Mutating a nanobody against a Crocinitomicaceae DUF493 family protein

Target, a DUF493 family protein from Crocinitomicaceae: MDDRFEKLRELLENLNYPSVYMYKFIVKQDPNKVAEIKKCFNESAEITTKPSKNGNYISVSVKEMMLNSEAIIERYKAVGQIDNVITL

Starting nanobody, numbered sequentially along the chain: QVKLEESGGGLVQAGGSLRLSCAASGRSFSKYAMGWFRQTPGKERELVAAISSRIGIPHYADSVKGRFTISRDNAKSTVYLQMNSLKPEDTAVYYCAAFSDETGTQYWGPGTQVTVSS

This is the structural model for those sequences.
């Protein structure tokens, strides 16, 4: 059931492609989680982490040049298979 | 910047249902990803369910998939957790959390107790 992805696709079709897209995730501070996220993206993707002020969580930002909306949806699906990742 | 308050906790028999609500006050609710976490004494908080900020993509812990449903109502600045087929191991304090997409800052509610008796 990918009803949620149909709404996302509509929003993404309004972008011009190719385009740099920024993903943001929140994870517990665990270098393995950052590595798992990184594996879902091309080696050229720019990854930035930022610790939270008040906890064991970190923000992971990923910038990647995306060719179309379907590629973006596949990235969200791939990261969505990782335990304990909050998508922003 | 955002204040969270949970409600809907209580005592329920195994197999029963509860619906948790989390009211948010403050600016820009639609810009926050929202989550429900739970904690038992002596353990760290664990993620139960989360829902993304703009498009409402849900995510669930394996232990609750098919039983719990997260949803949000941006007009009411409220996030919900519908908990069905409850088990004694679901007993915990449930916390609502908001995650800012601009700063990564976490905001937490005070928690609500859910107790599932056998």
């Amino acid at each position: 059931m990918d009803d949620r992805f149909e709404k996302l696709r509509e929003l993404l079709e309004n972008l011009n492609y190719p385009s740099v897209y920024m993903y943001k995730f929140i994870v517990k501070q665990d270098p393995n989680k950052v590595a798992e996220i990184k594996k879902c993206f091309n080696e050229s993707a720019e990854i930035t982490t930022k610790p939270s002020k008040n906890g064991n969580y970190i923000s992971v930002s990923v910038k990647e040049m995306m060719l179309n909306s379907e590629a973006i949806i596949e990235r969200y699906k791939a990261v969505g298979q990782i335990d304990n990742v909050i998508t922003l | 910047q955002v204040k969270l308050e949970e409600s809907g906790g209580g005592l329920v028999q195994a197999g029963g249902s509860l619906r948790l609500s989390c009211a948010a006050s403050g600016r820009s609710f639609s810009k926050y990803a929202m989550g429900w976490f739970r904690q038992t004494p002596g353990k760290e908080r664990e993620l139960v369910a989360a829902i993304s900020s703009r498009i409402g993509i849900p995510h669930y812990a394996d232990s609750v998939k098919g039983r719990f449903t997260i949803s949000r109502d941006n007009a009411k600045s409220t996030v919900y957790l519908q908990m069905n087929s409850l088990k004694p191991e679901d007993t915990a304090v449930y916390y609502c959390a908001a995650f800012s997409d601009e700063t990564g800052t976490q905001y937490w509610g005070p928690g609500t107790q859910v107790t599932v008796s056998s």

All structures and effects here are computed, with outcomes drawn from comparisons of predicted interfaces rather than from measurements.

1. The first mutant combines S52L and P58L in CDR2. In the starting design, our reference, S52 rests against target T87 and L88, while P58 lies against target R4 and hydrogen-bonds to it through its backbone. The mutant ranks lower, and the model cannot place it reliably. Leucine may be too bulky at 52, but either mutation could be responsible.

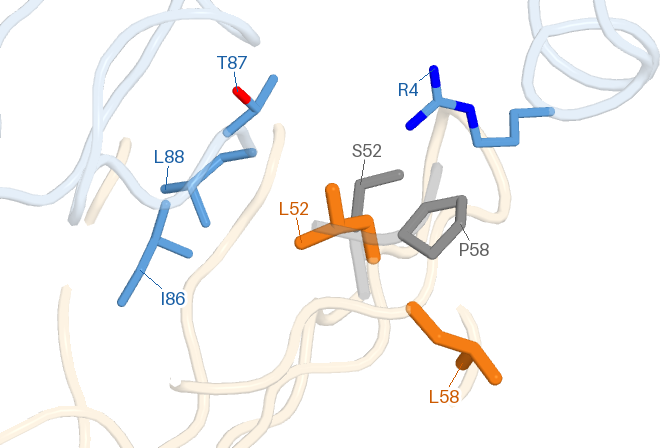
S52L and P58L near target R4 and I86 to L88, with old side chains gray, new ones orange and target residues blue. Here and below, any dashes link polar atoms that lie close in one sampled model; only those that persist from model to model count as bonds in the text.

2. Next come A50L and P58A, both in CDR2. A50 touches target I86, and P58 is the contact with target R4. This pair ranks lower, with no dependable binding mode. Leucine could crowd I86, or the loop could miss its rigid proline.

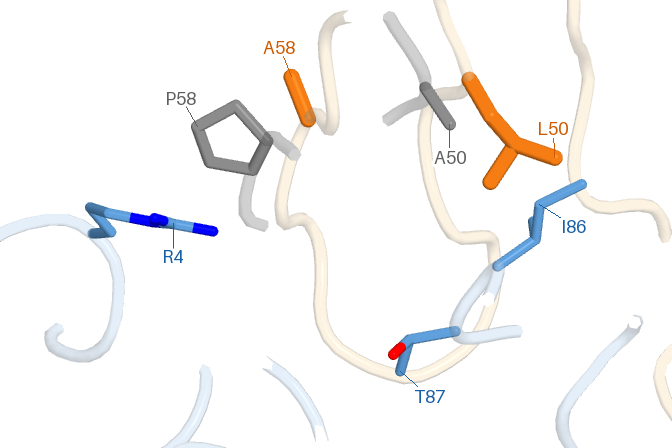
A50L and P58A with target R4, I86 and T87.

3. A33P in CDR1 is paired with D101P in CDR3. Both original residues touch target L88, and the D101 backbone hydrogen-bonds to target K24. The result ranks lower and its placement is uncertain. Proline restricts the backbone and lacks an amide hydrogen, so either loop might be distorted. An acid near K24 is also lost.

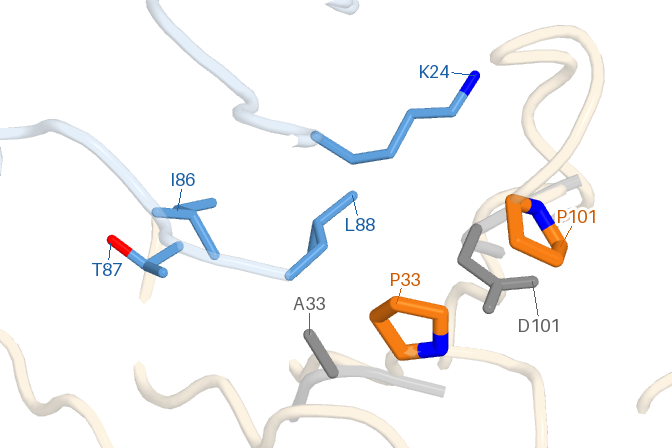
A33P and D101P with target K24 and I86 to L88.

4. A33F enlarges the CDR1 contact with target L88, while F99G strips the CDR3 ring that lies against target I26 and I86. The mutant ranks below the reference, without a credible complex. A ring at 33 may not fit, and glycine probably leaves a hydrophobic patch uncovered.

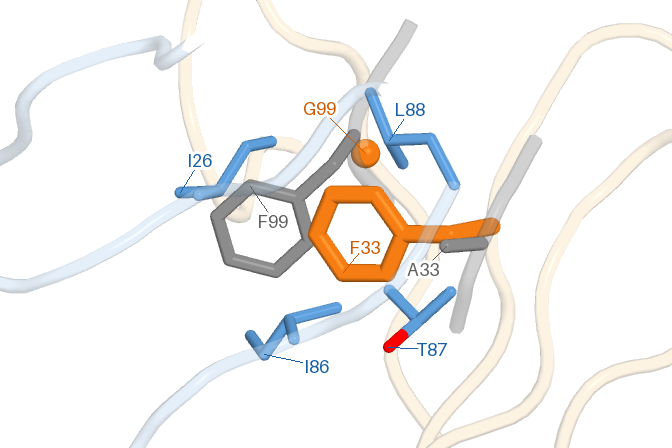
A33F and F99G with target I26 and I86 to L88.

5. S53Q lengthens a CDR2 residue that only grazes target L88. The ranking is about level, so the reference stays. Glutamine reaches L88 and binder I57 picks up target L8, but the A50 contact with target I86 and the P58 hydrogen bond to target R4 disappear. The gains and losses may cancel.

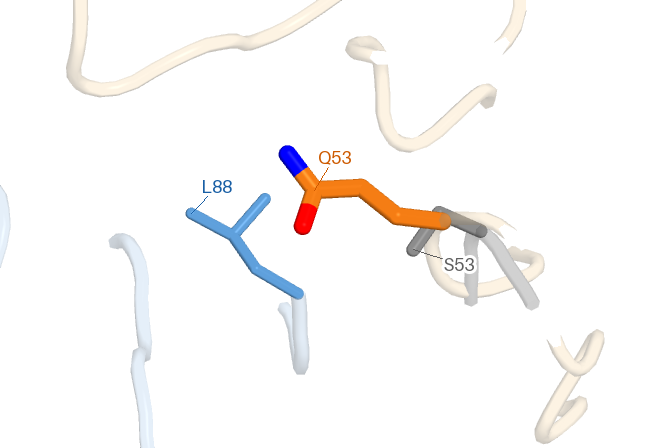
S53Q beside target L88.

6. E102Q neutralizes a CDR3 glutamate that makes only slight contact with target K24. It ranks lower, and no trustworthy arrangement emerges. Since the shape hardly changes, the charge probably matters, perhaps through longer-range attraction to this lysine-rich face of the target.

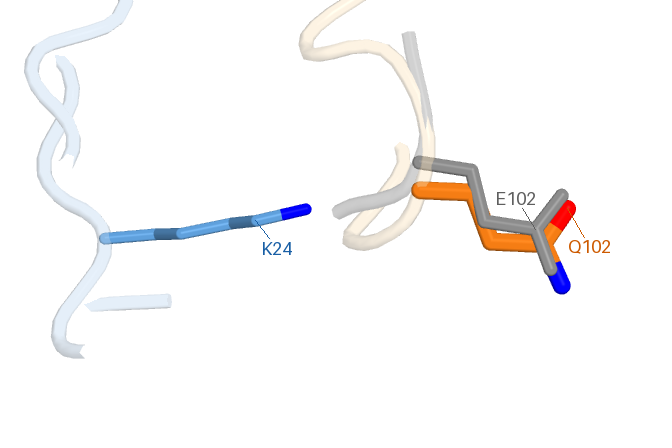
E102Q near target K24, overlaid on the reference pose.

7. E102W puts a large aromatic in place of the same glutamate near target K24. The mutant ranks lower and cannot be positioned with any certainty. Glutamine and tryptophan both remove the negative charge, which supports an electrostatic explanation.

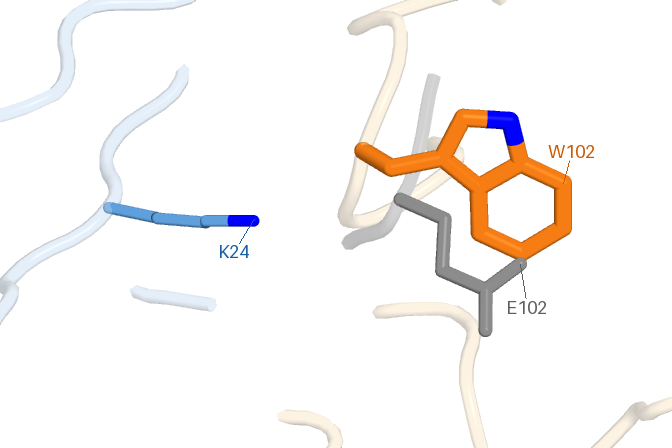
E102W near target K24.

8. S52R, on its own, replaces the small CDR2 serine against target T87 and L88. It ranks lower, leaving the binding geometry unresolved. The space beside the target's C-terminus is probably too tight for arginine, as it may have been for leucine.

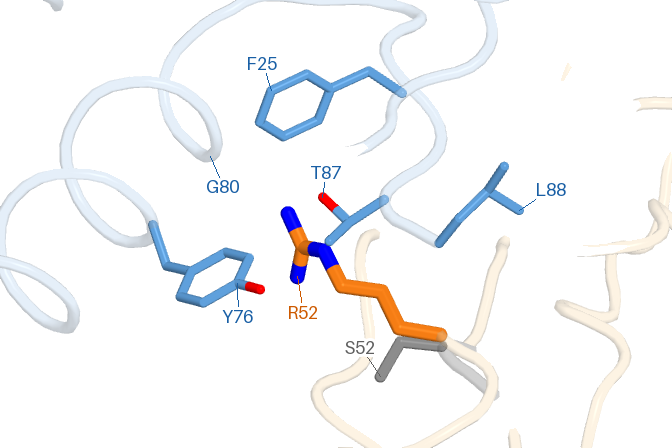
S52R among target F25, Y76, G80, T87 and L88, overlaid on the reference pose.

9. S52Q comes with D101Q, changing the serine beside target T87 and L88 and the aspartate beside target K24 and L88. The pair ranks lower, again without a settled complex. This fits a size limit at 52, though losing a CDR3 acid could also explain it.

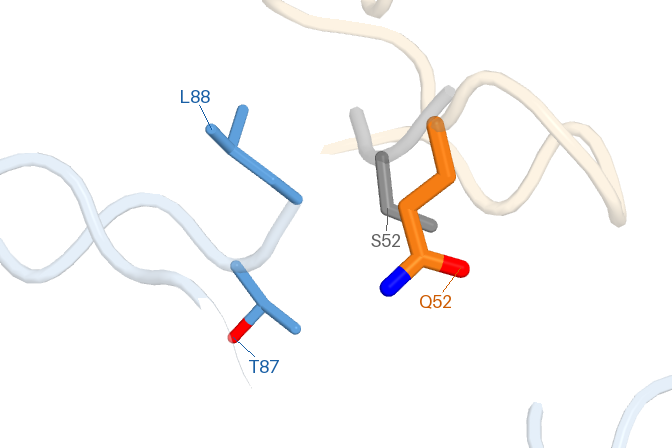
S52Q with target T87 and L88.

10. This mutant carries R54I and H59V in CDR2, plus F99R. R54 has no stable partner, H59 brushes target G80, I82, N84 and V85, and F99 covers target I26 and I86. It ranks lower, with no convincing fit. My main suspect is the charge placed against two isoleucines, but the mutations cannot be separated.

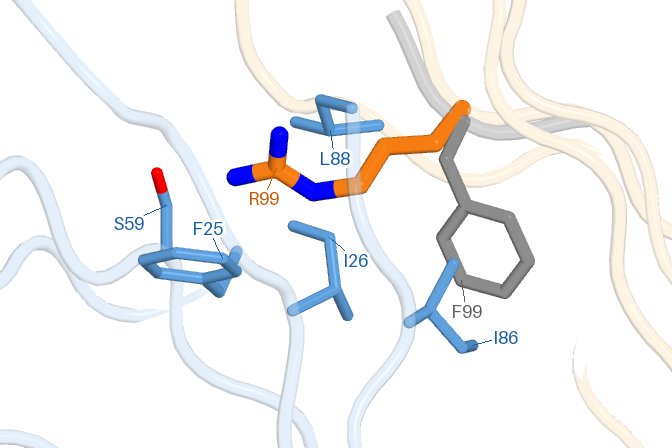
F99R with target F25, I26, S59, I86 and L88, overlaid on the reference pose.

11. S53T adds a methyl group to the serine at the edge of target L88. The ranking is essentially unchanged, and the mutation is not kept. Threonine makes fuller contact with L88, as glutamine did, so extra contact from here seems to be worth little.

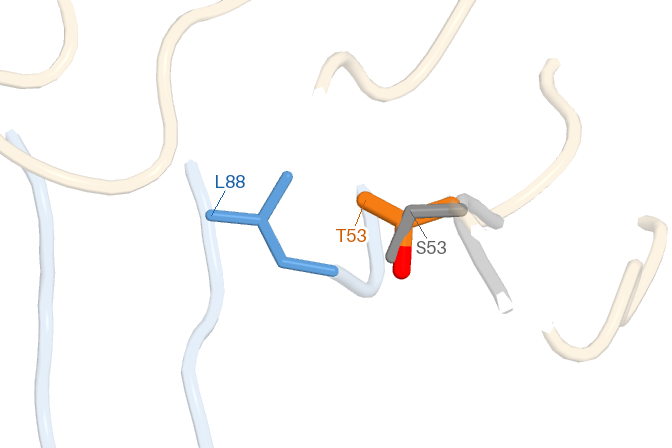
S53T beside target L88.

12. I57Q, F99Y and E102Q go in together. CDR2's I57 touches target F5, F99 meets target I26 and I86, and E102 sits near target K24. The combination ranks lower and has no reliable placement. E102Q does that alone, so we learn little about the added polarity at 57 and 99.

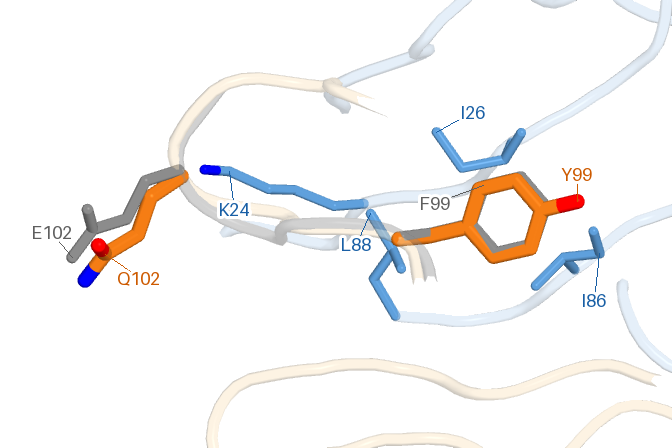
F99Y and E102Q with target K24, I26, I86 and L88, overlaid on the reference pose.

13. H59Y replaces the histidine that skims the target loop at G80, I82, N84 and V85. It ranks higher and becomes the reference. Tyrosine hydrogen-bonds to the backbone of target N84, probably thanks to its longer reach. Binder T105 also meets target N54, while the L47 contact with target I86 and the P58 hydrogen bond to target R4 are lost.

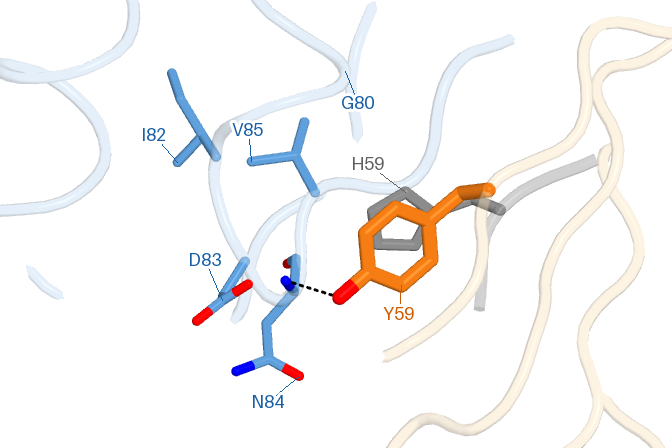
H59Y with target G80 and I82 to V85.

14. On that background come S52L, F99V and S100N. S52 adjoins target T87 and L88, F99 now touches target I26, Y57 and I86, and S100 lightly contacts target I26. The mutant ranks far lower, and its docking is unreliable. It plausibly crowds position 52 while leaving a gap where the ring was.

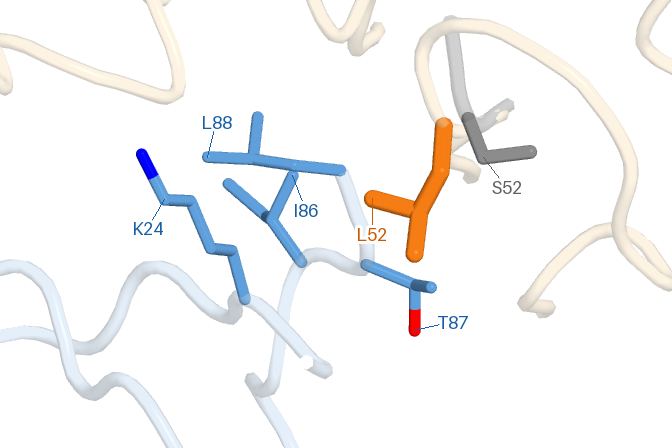
S52L with target K24 and I86 to L88, overlaid on the reference pose.

15. A50G and I51P alter the start of CDR2, where A50 meets target I86 and I51 just reaches target T87. They rank far lower, with no well-defined complex. Glycine removes a hydrophobic contact, and proline may disrupt the strand that supports the loop.

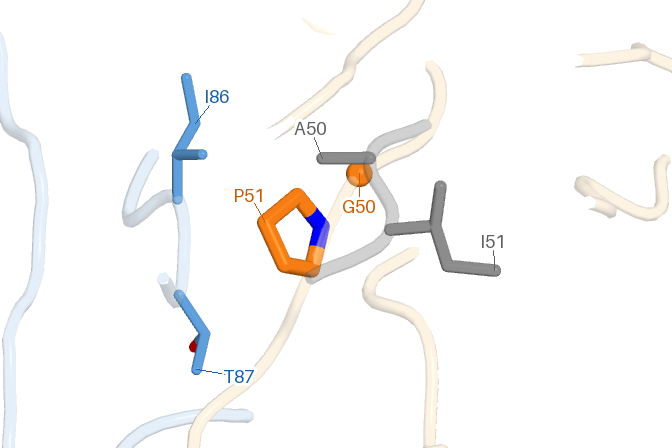
A50G and I51P with target I86 and T87, overlaid on the reference pose.

16. P58E is combined with G104N in CDR3. P58 leans on target R4, and G104 has only a glancing contact with target S52. This mutant ranks far higher, and both mutations enter the reference. N104 forms a main-chain hydrogen bond with target K53, whereas E58 hardly engages target R4. Binder L47, I57 and Y59 gain contact with target I86, T87 and N84 respectively, and T105 leaves target N54. Anchoring CDR3 looks the likelier cause, although neither mutation is tested alone. Proline at 58 is evidently dispensable here.

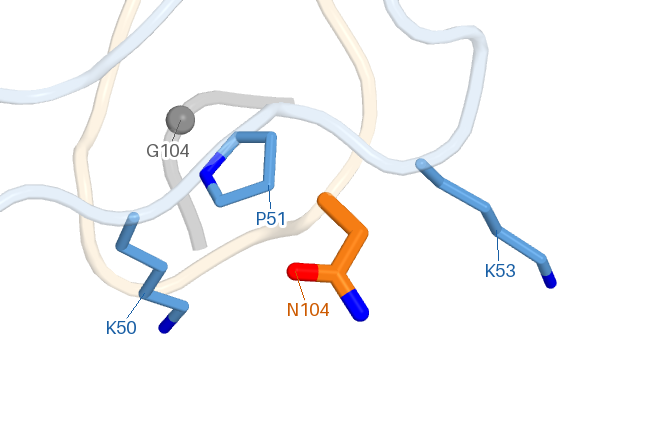
G104N with target K50, P51 and K53, with the previous binder overlaid on the new pose.

17. G56R and Y59S both change CDR2. G56 is in marginal contact with target R4, while Y59 lies along target D83 and N84 and bonds to the N84 backbone. The pair ranks far lower. Serine loses those contacts and only brushes target V85, and arginine sits loosely by target R4 and K7. Losing tyrosine probably costs a lot, given mutant 13, and repulsion between positive charges may add to it.

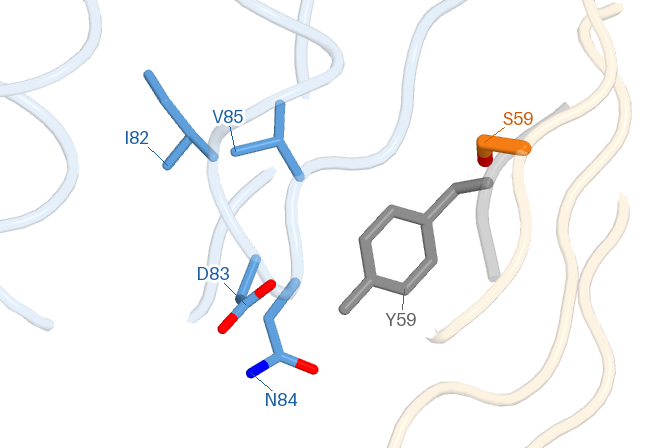
Y59S with target I82 to V85.

18. I55P in CDR2 joins T105E and Q106E in CDR3. I55 touches target L8, L11 and Y76, T105 grazes target K53, and Q106 lies against target Y57 and hydrogen-bonds to target N54. The mutant ranks higher and takes over as the reference. P55 settles against target K7, L8 and L11. E105 forms a salt bridge with target K53, and E106 keeps the Y57 contact while bonding to target S52. Binder S52 gains hydrogen bonds to the backbone of target T87 and L88, and binder R54 bonds to target Y21. Charge complementarity and a better-seated CDR2 may both contribute, but the credit cannot be divided.

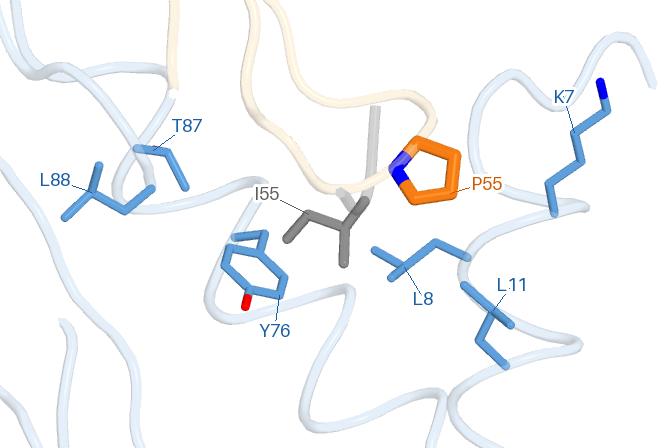
I55P with target K7, L8, L11, Y76, T87 and L88.

19. R54K and E58S revisit CDR2. R54 hydrogen-bonds to target Y21 and Y76 and rests on the latter, while E58 is peripheral to target R4. The mutant ranks about the same, so the reference stands. Lysine keeps the Y76 contact and bonds to the backbone of target L88 instead, and binder E106 gains contact with target N54. S58 remains peripheral. The new hydrogen bonding may make up for what is lost.

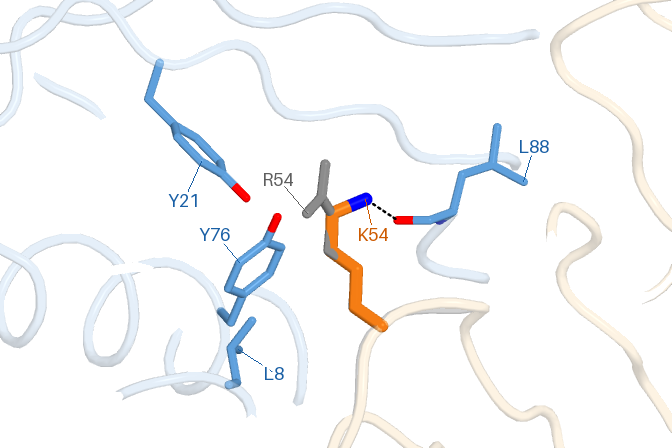
R54K with target L8, Y21, Y76 and L88.

The best design overall is mutant 18, carrying I55P, P58E, H59Y, G104N, T105E and Q106E. It ranks far higher than the start, and its interface is predicted with confidence.

Final nanobody: QVKLEESGGGLVQAGGSLRLSCAASGRSFSKYAMGWFRQTPGKERELVAAISSRPGIEYYADSVKGRFTISRDNAKSTVYLQMNSLKPEDTAVYYCAAFSDETNEEYWGPGTQVTVSS

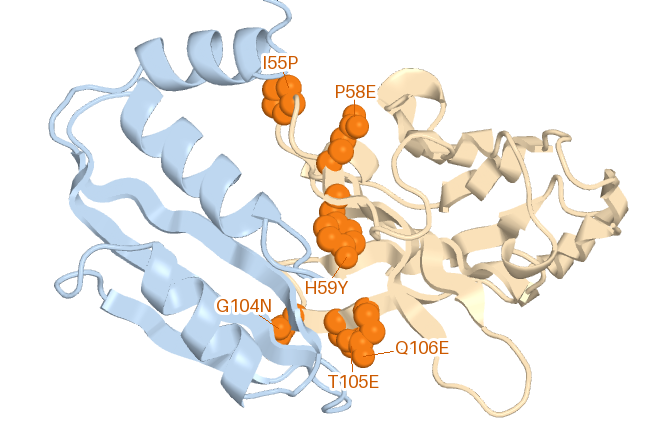
The final complex, with the target pale blue, the binder pale orange and mutated side chains as orange spheres.

The predictions favor a binder that fits closely around the target's C-terminal I86, T87 and L88. That means small residues at binder 33, 50 and 52, with serine at 52 bonding to the target backbone, and hydrophobic cover from F37, L47 and F99. Tyrosine at 59, reaching the backbone of target N84, is the one gain traced to a single mutation. Binder P55 and I57 cover the target helix around L8, and arginine or lysine at 54 lies against target Y76.

The target's lysines appear to want acidic partners: binder D101 and E102 near K24, E105 at K53, and framework E44 at K28. Binder N104 and E106 hydrogen-bond to the target's P51 to K53 stretch, with W108 against target Y57. Positions 53 and 58 look fairly tolerant.

The clearest things to avoid are a large residue at 52 and loss of the acid at 102. Combined mutants also argue, less directly, against shortening Y59, replacing F99, resizing A33 or A50, and placing proline at 33, 51 or 101.